# Tuning a minibinder against a bacterial MmcQ/YjbR family protein

A surface that mixes oily and charged groups poses a chemical problem: a binder must cover the first without stranding the second away from water. This site on a bacterial MmcQ/YjbR family DNA-binding protein is such a surface, with aromatic rings and methionines lying among lysines and acids on strands and loops.

Target sequence: MTFEQAHEYLLSQPGAIEDRPFGSEVPVYKIGGKMFAYASPNNVPPSITIKLDPLLGQMLRSTYEAVKPGYHMNKEHWNTIALDGSILEDELLSWIDEAYMLVRSKLPKRIREQLQGSSPKS

Starting binder, a helical protein of 73 residues: MMSAEMRAYIIAGLEALLEARGEDIKLSELKFRVWLNFADTDEPEEIREELSKRGSKKEVYRFIEELLEELRQ

A model of the two together, with the target as the first chain:
Amino acid sequence: MTFEQAHEYLLSQPGAIEDRPFGSEVPVYKIGGKMFAYASPNNVPPSITIKLDPLLGQMLRSTYEAVKPGYHMNKEHWNTIALDGSILEDELLSWIDEAYMLVRSKLPKRIREQLQGSSPKS
Amino acid sequence: MMSAEMRAYIIAGLEALLEARGEDIKLSELKFRVWLNFADTDEPEEIREELSKRGSKKEVYRFIEELLEELRQ
């Protein structure tokens, strides 16, 4: 999966918006004002960093060399995934879905209801 | 109303950035890495706003030192 494909899929999530703090080349993907992912398109290979349930994140880090802990803050949740071709596209898409749903599920009910509509499943 | 665990995470992340002082990094990337430590807090926009005011890496590193001083109290 390329950065461009990941970028399109991240933005396809219902209510997802892109932000670029400080004019950076790092797109940040938010739902309801909360970040669920960001991307590093200029890395070699490019990478995405996504927020996952700690148990799932630990499983992925122990299974895939392409998956590393994110920055120190809340590293139980944040996982950096190299887009190096070693991970099946369908699995990457499902992990993006998991990240989106995790962060969406913790939004206030009022906000979640305003996002009403389709599941992020494709 | 930051938990002790979250405070410790932020302190460790900011300390790591100071240890990397002198690496060749863009100003915007340094600001992003500082902000990222606060992204899961209740109001990360206050930190983003303060970072936006700084125009040099020297100013950002000084801001990191000020943040650490406050967080360690």
């Amino acid at each position: 999966m390329t950065f461009e494909q990941a970028h399109e899929y991240l933005l396809s999530q219902p209510g997802a918006i892109e932000d670029r703090p400080f004019g950076s080349e790092v797109p940040v993907y938010k739902i309801g004002g909360k970040m669920f992912a960001y991307a590093s398109p200029n890395n070699v290979p490019p990478s995405i960093t996504i927020k996952l349930d700690p148990l799932l994140g630990q499983m992925l880090r122990s299974t895939y060399e392409a998956v590393k802990p994110g920055y120190h803050m809340n590293k139980e949740h944040w996982n950096t995934i190299a887009l190096d071709g070693s991970i099946l596209e369908d699995e990457l898409l499902s992990w993006i879905d998991e990240a989106y749903m995790l962060v969406r599920s913790k939004l206030p009910k009022r906000i979640r209801e305003q996002l009403q509509g389709s599941s992020p499943k494709s | 109303m930051m938990s002790a665990e979250m405070r410790a995470y932020i302190i460790a992340g900011l300390e790591a950035l100071l240890e990397a002082r002198g690496e060749d990094i863009k100003l915007s990337e340094l600001k992003f890495r500082v902000w990222l430590n606060f992204a899961d807090t209740d109001e990360p926009e206050e930190i983003r706003e303060e970072l936006s005011k700084r125009g040099s890496k020297k100013e950002v590193y000084r801001f990191i030192e000020e943040l650490l001083e406050e967080l360690r109290q």

Nothing here was measured, and all structures and outcomes come from a model that predicts structure. Each mutant is built from and compared with the parent sequence, the best design up to that point. Residues belong to the binder unless labelled as the target's.

At the start, helix 2 lays Phe32, Trp35 and Leu36 across the target's nonpolar side chains. Asp40, in the following loop, and Glu45 and Arg48, on helix 3, form salt bridges.

## 1. Tyr9Val + Arg33Glu + Asp42Ile

The mutant ranks worse than the parent sequence. Arg33 packs and hydrogen-bonds with target Tyr71, which glutamate only grazes. On helix 1, valine gives up Tyr9's packing against target Asn74, while position 42 stays peripheral. Either lost contact could be responsible.

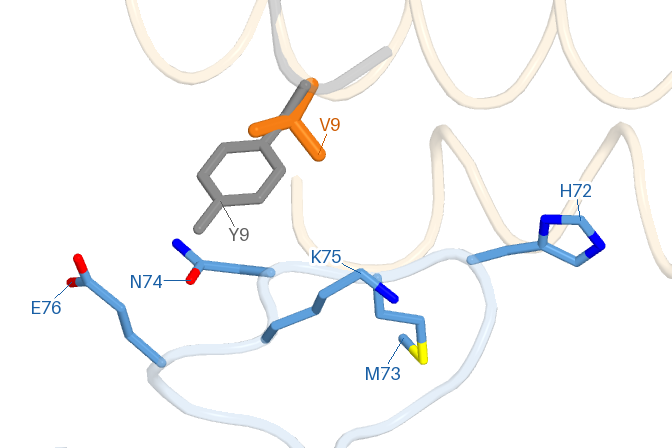
Tyr9Val near target Met73 and Asn74, with the old side chain gray, the new one orange and target residues blue. Dashes in these pictures mark polar contacts in a single prediction; the description keeps to bonds found in a majority of the models.

## 2. Lys31Phe + Asp40Phe

Predicted binding is much weaker. Position 31 rests on target Phe22 with either side chain. Phe40 gains packing on target Met35, Met73 and Asn74, but forfeits aspartate's salt bridge to target Lys51 and hydrogen bond to target Trp78. Extra nonpolar contact probably cannot repay the loss of those polar partnerships.

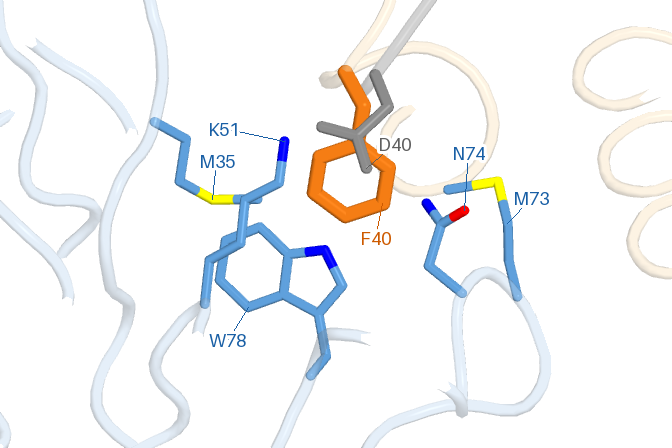
Asp40Phe with target Met35, Lys51, Met73, Asn74 and Trp78.

## 3. Thr41Trp + Arg48Tyr + Leu51Thr

This combination underperforms in silico. Tyr48 preserves arginine's packing on target Pro21 and Phe22 but has no charge to pair with target Asp19, a plausible cost. The smaller Thr51 still meets target Phe22, and Trp41 finds no lasting partner.

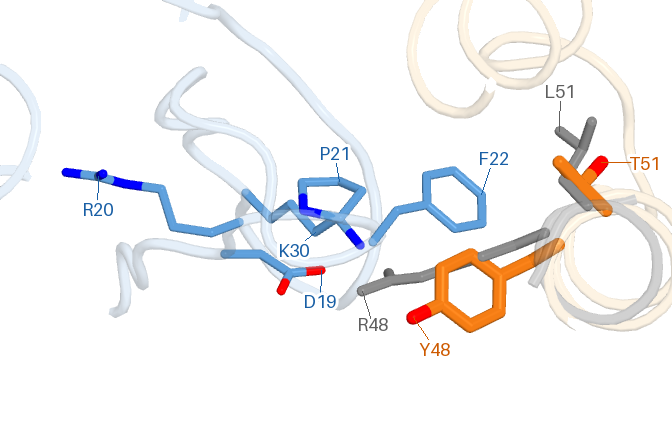
Arg48Tyr and Leu51Thr near target Asp19, Pro21 and Phe22.

## 4. Glu29Arg + Ala39Phe

The pair ranks worse. Arg29 only brushes the target. At the end of helix 2, Ala39 hardly reaches target Met35, whereas phenylalanine presses against it and target Lys30 and Lys34. Trp35 loses its own contact with that methionine, so the ring may be too bulky here.

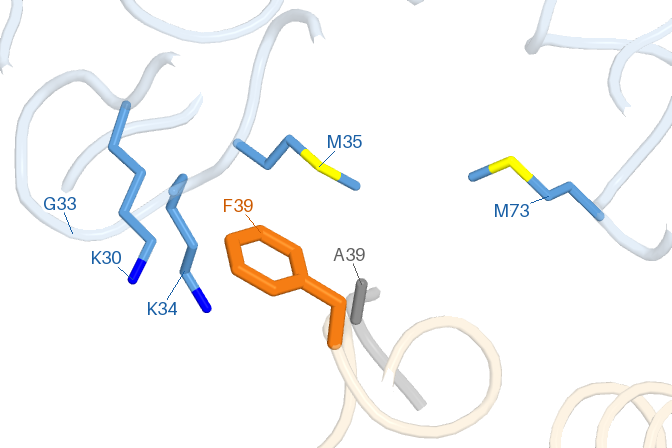
Ala39Phe beside target Lys30, Lys34 and Met35.

## 5. Tyr9His + Ala12Phe + Leu36Phe

Predicted binding is weaker. His9 loosens the contact with target Asn74, and Phe12 stays clear of the interface. Phe36 keeps leucine's partners and adds target Trp78, but Asp40 loses its hydrogen bond to that tryptophan. The larger side chain may disturb this neighboring interaction.

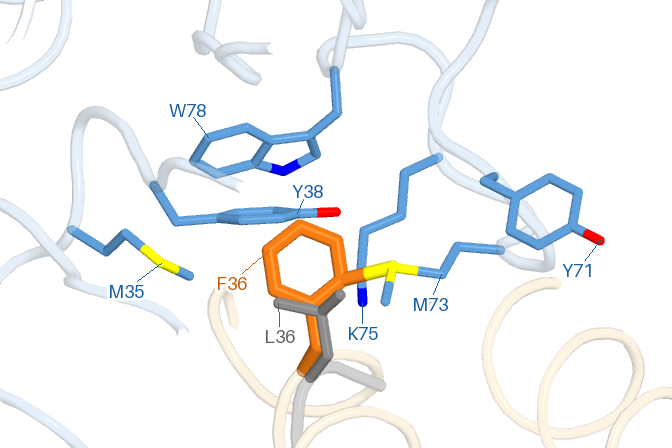
Leu36Phe among target Met35, Tyr38, Met73 and Trp78.

## 6. Phe32Tyr + Arg48Lys

The mutant ranks far worse. Phe32 sits among target Pro21, Val26, Val28 and Tyr38, and tyrosine trades the last of these for target Ser24. Lys48 keeps its charge but loses the bridge to target Asp19 and the packing on target Pro21. Both changes look conservative, yet a hydroxyl may be unwelcome in a nonpolar patch, and lysine lacks arginine's broad, flat tip.

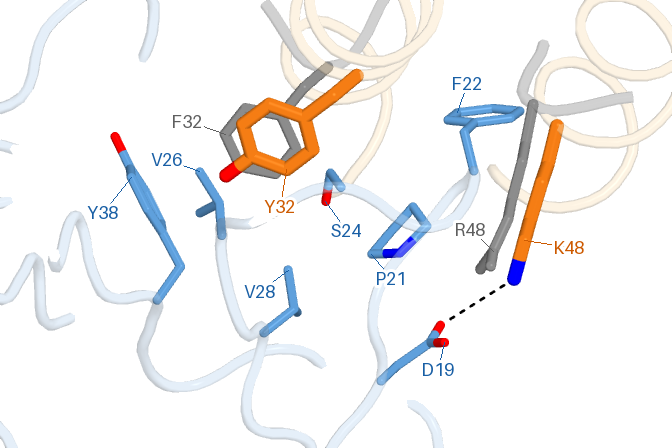
Phe32Tyr and Arg48Lys with target Asp19, Pro21, Phe22, Val26, Val28 and Tyr38.

## 7. Ser28Phe + Lys31Trp + Trp35Phe

This mutant underperforms badly in silico. The model cannot place it on the target with confidence, so its contacts cannot be read. All three original residues touch target Phe22, and Trp35 also spans target Pro21, Val28 and Met35. Enlarging two while shrinking the third may spoil the fit.

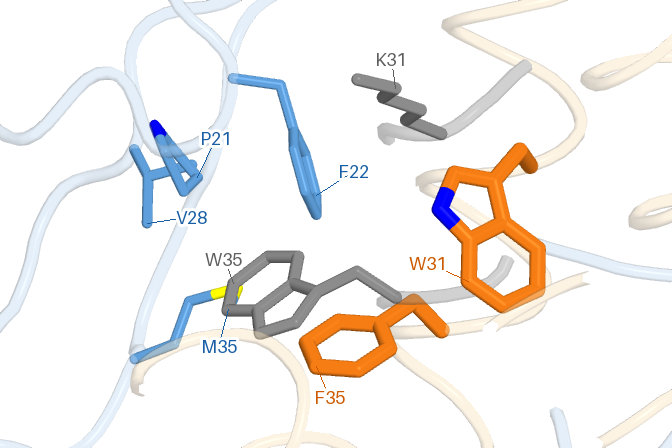
Trp35Phe and Lys31Trp with target Pro21, Phe22, Val28 and Met35.

## 8. Met6Glu + Lys31Ile + Asn37Ala

Predicted binding is weaker. Positions 6 and 37 have no stable target contact before or after, and Ile31 still packs on target Phe22. Ala39 replaces Trp35 against target Met35, and Asp42 gains a salt bridge to target Lys34. These shifts offer no clear explanation.

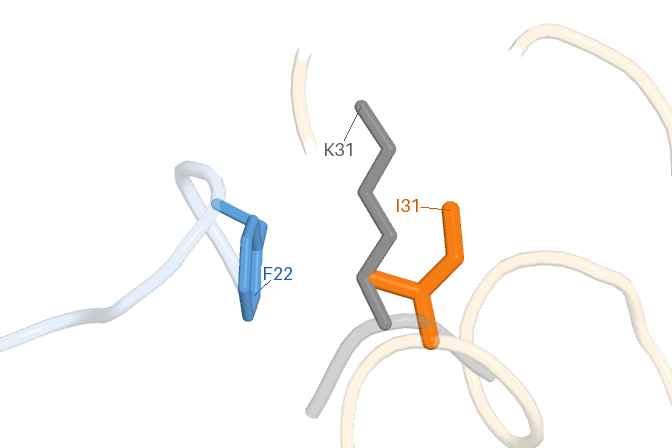
Lys31Ile beside target Phe22.

## 9. Met6Glu + Tyr9Val

The ranking is essentially unchanged, and the parent sequence stays. Glu6 remains outside the interface, and Val9 again loses the packing on target Asn74. This suggests that the other changes in mutants 1 and 8 caused their declines. Trp35 also lets go of target Met35 here, so that loss need not be costly.

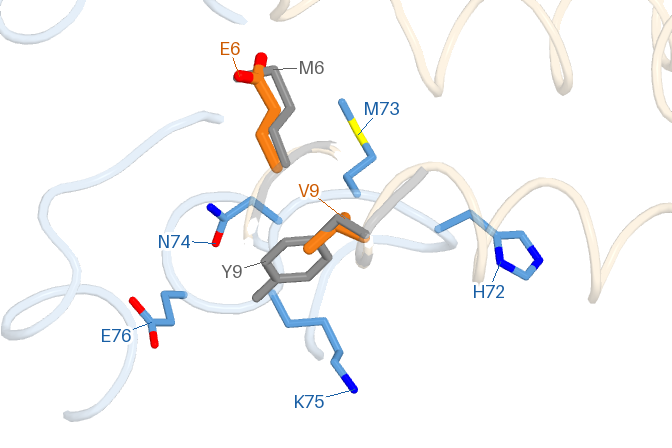
Tyr9Val and Met6Glu, shown with the target loop from His72 to Glu76.

## 10. Ala16His + Ala39Val

Predicted binding is stronger, and both changes enter the parent sequence. On helix 1, Ala16 only skims target His72, while histidine packs and hydrogen-bonds with target Tyr71. Val39 reaches target Met35 and Trp78, apparently filling space that alanine leaves open without phenylalanine's bulk. Arg33 now packs on target His72, and Asn37 forms a backbone-to-backbone hydrogen bond with it. The credit cannot be divided between the two changes.

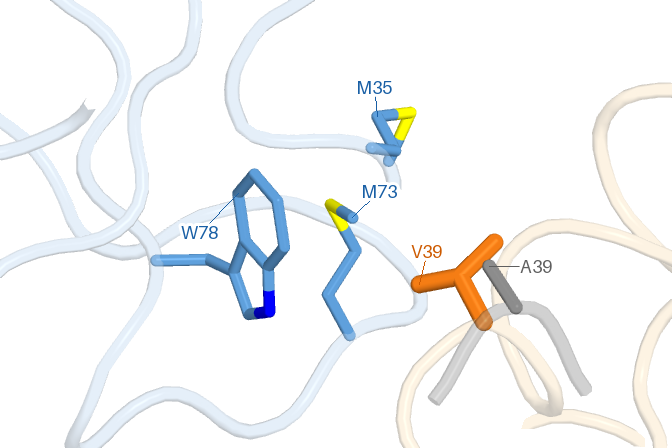
Ala39Val with target Met35, Met73 and Trp78.

## 11. Arg33Tyr + Val39Ala + Asp40Thr

The mutant ranks far below the parent sequence. Tyr33 loses hold of target His72, and Ala39 surrenders valine's packing. Thr40 touches target Trp78 but keeps neither of aspartate's polar bonds, echoing mutant 2. Asn37's backbone bond and Glu45's bridge to target Lys30 also vanish, so the damage is probably shared.

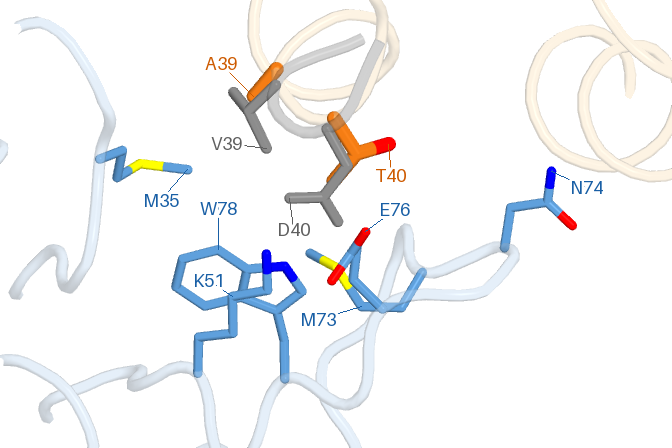
Asp40Thr and Val39Ala near target Met35, Lys51 and Trp78.

## 12. His16Glu + Ala20Glu + Arg33Asn

This mutant outperforms the parent sequence in silico and replaces it. Glu20 reaches target Tyr71, which alanine could not, and takes over the hydrogen bond from position 16. Glu16 packs on target His72, the compact Asn33 keeps arginine's contact there, and Gly13's backbone gains a hydrogen bond to the same histidine. Together the changes appear to seat helix 1 more closely against this loop.

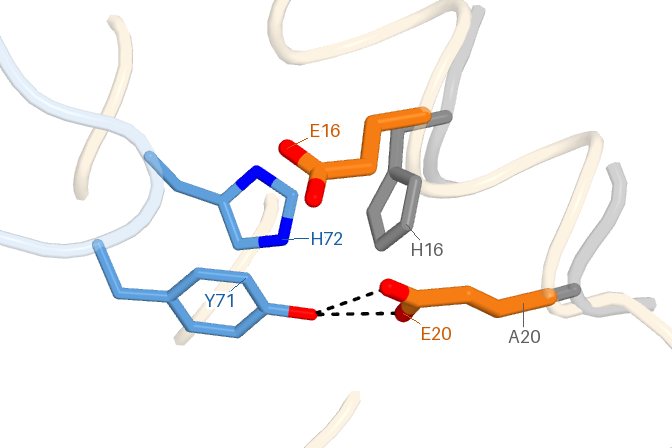
His16Glu and Ala20Glu beside target Tyr71 and His72.

## 13. Tyr9Val + Ser28Ala

Predicted binding weakens. Tyr9 now packs on both target Met73 and Asn74, and valine retains only the latter. Ala28 largely withdraws from target Phe22, and Leu36 loses target His72. Val9 was tolerated in mutant 9, but it may cost more now that tyrosine does more.

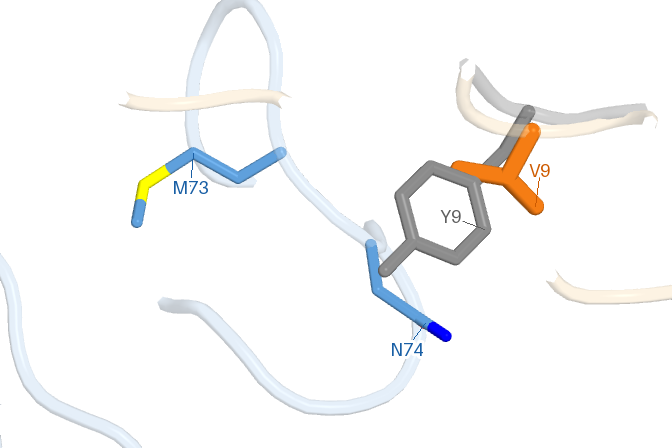
Tyr9Val against target Met73 and Asn74.

## 14. Ser28Ala + Asn37Ala

The mutant ranks about level with the parent sequence, which is retained. Ala37 loses packing on target His72 but keeps the backbone hydrogen bond, which needs no particular side chain. Glu16 exchanges its packing for polar bonds to target His72 and Lys75. Ala28 again hardly meets target Phe22, and its apparent tolerance points to Tyr9Val as the likelier liability in mutant 13.

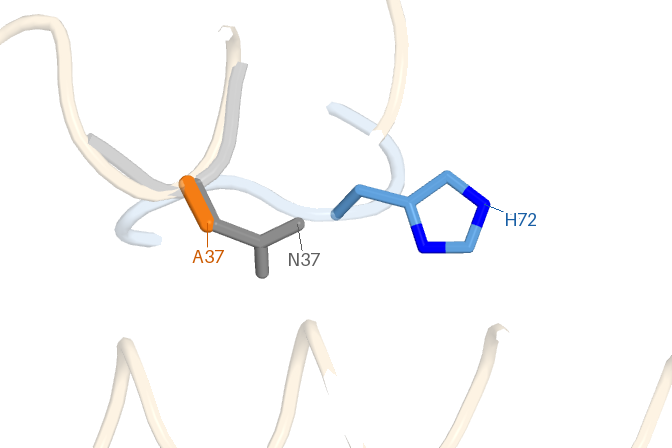
Asn37Ala next to target His72.

## 15. Gly13Pro + Phe32Tyr

Predicted binding is far weaker. Pro13 touches target His72 but loses glycine's backbone hydrogen bond, and Tyr9 and Glu16 both shed contacts. Proline lacks an amide hydrogen and may distort helix 1. Tyr32 keeps all of phenylalanine's partners, so the contacts reveal no fault there, although both mutants carrying it fare very poorly.

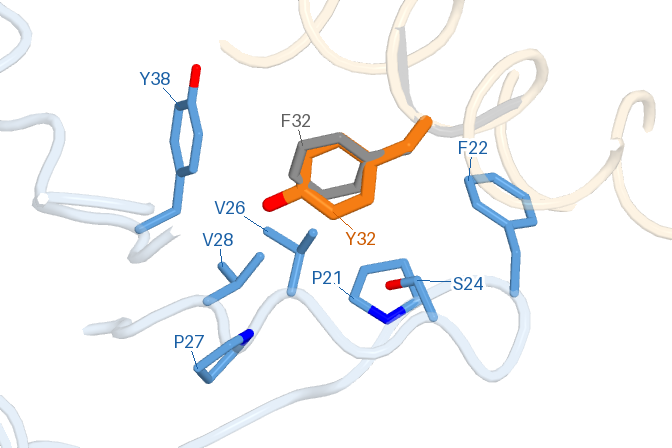
Phe32Tyr among target Pro21, Val26, Val28 and Tyr38.

## 16. Glu16Tyr + Asn33Tyr

The pair ranks much worse. Each tyrosine keeps the contact with target His72 and adds target Tyr71, but Leu36 loses target His72 and Val39 loses target Trp78. Two large rings on one loop may lever helix 2 out of position.

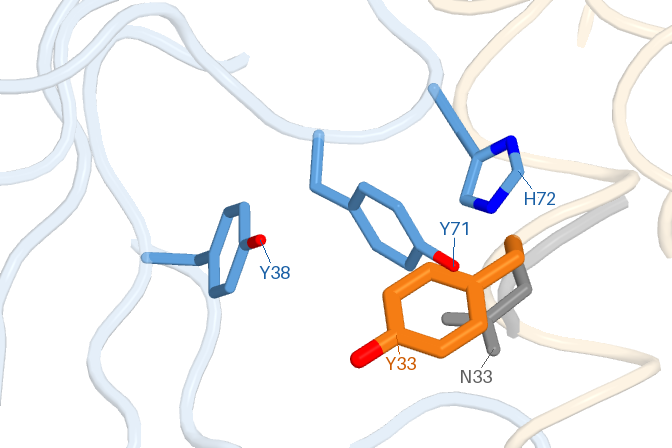
Asn33Tyr with target Tyr38, Tyr71 and His72.

## What this target wants from a binder

The best design is mutant 12, which carries Ala16Glu + Ala20Glu + Arg33Asn + Ala39Val relative to the start. It ranks far better than the starting binder, and its interface is predicted with confidence.

Final sequence: MMSAEMRAYIIAGLEELLEERGEDIKLSELKFNVWLNFVDTDEPEEIREELSKRGSKKEVYRFIEELLEELRQ

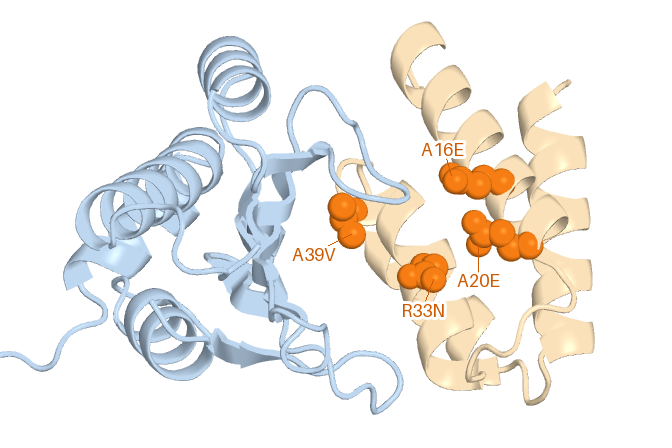
The final complex, with the target pale blue, the binder pale orange and side chains that differ from the start as orange spheres.

The predictions favor a nonpolar core on helix 2: Phe32 and Trp35 over target Pro21 and Val28, Leu36 against target Tyr38 and Met73, and a modest side chain, Val39, on target Met35 and Trp78. Beside this core they favor Asp40 paired with target Lys51 and Trp78, and Arg48 paired with target Asp19. Glu45 adds a bridge to target Lys30.

At the target's Tyr71–Asn74 loop, the model prefers the polar set of Glu16, Glu20 and Asn33, with glycine at 13 and tyrosine's reach at 9. Positions 28 and 37 appear to tolerate alanine.

The predictions argue against removing the charge at 40 or the arginine at 48, placing proline in helix 1, or adding a hydroxyl at 32. They also disfavor new aromatic rings around the core, which often add contacts while better ones disappear. Because every mutant combines changes, these preferences for single positions remain inferences.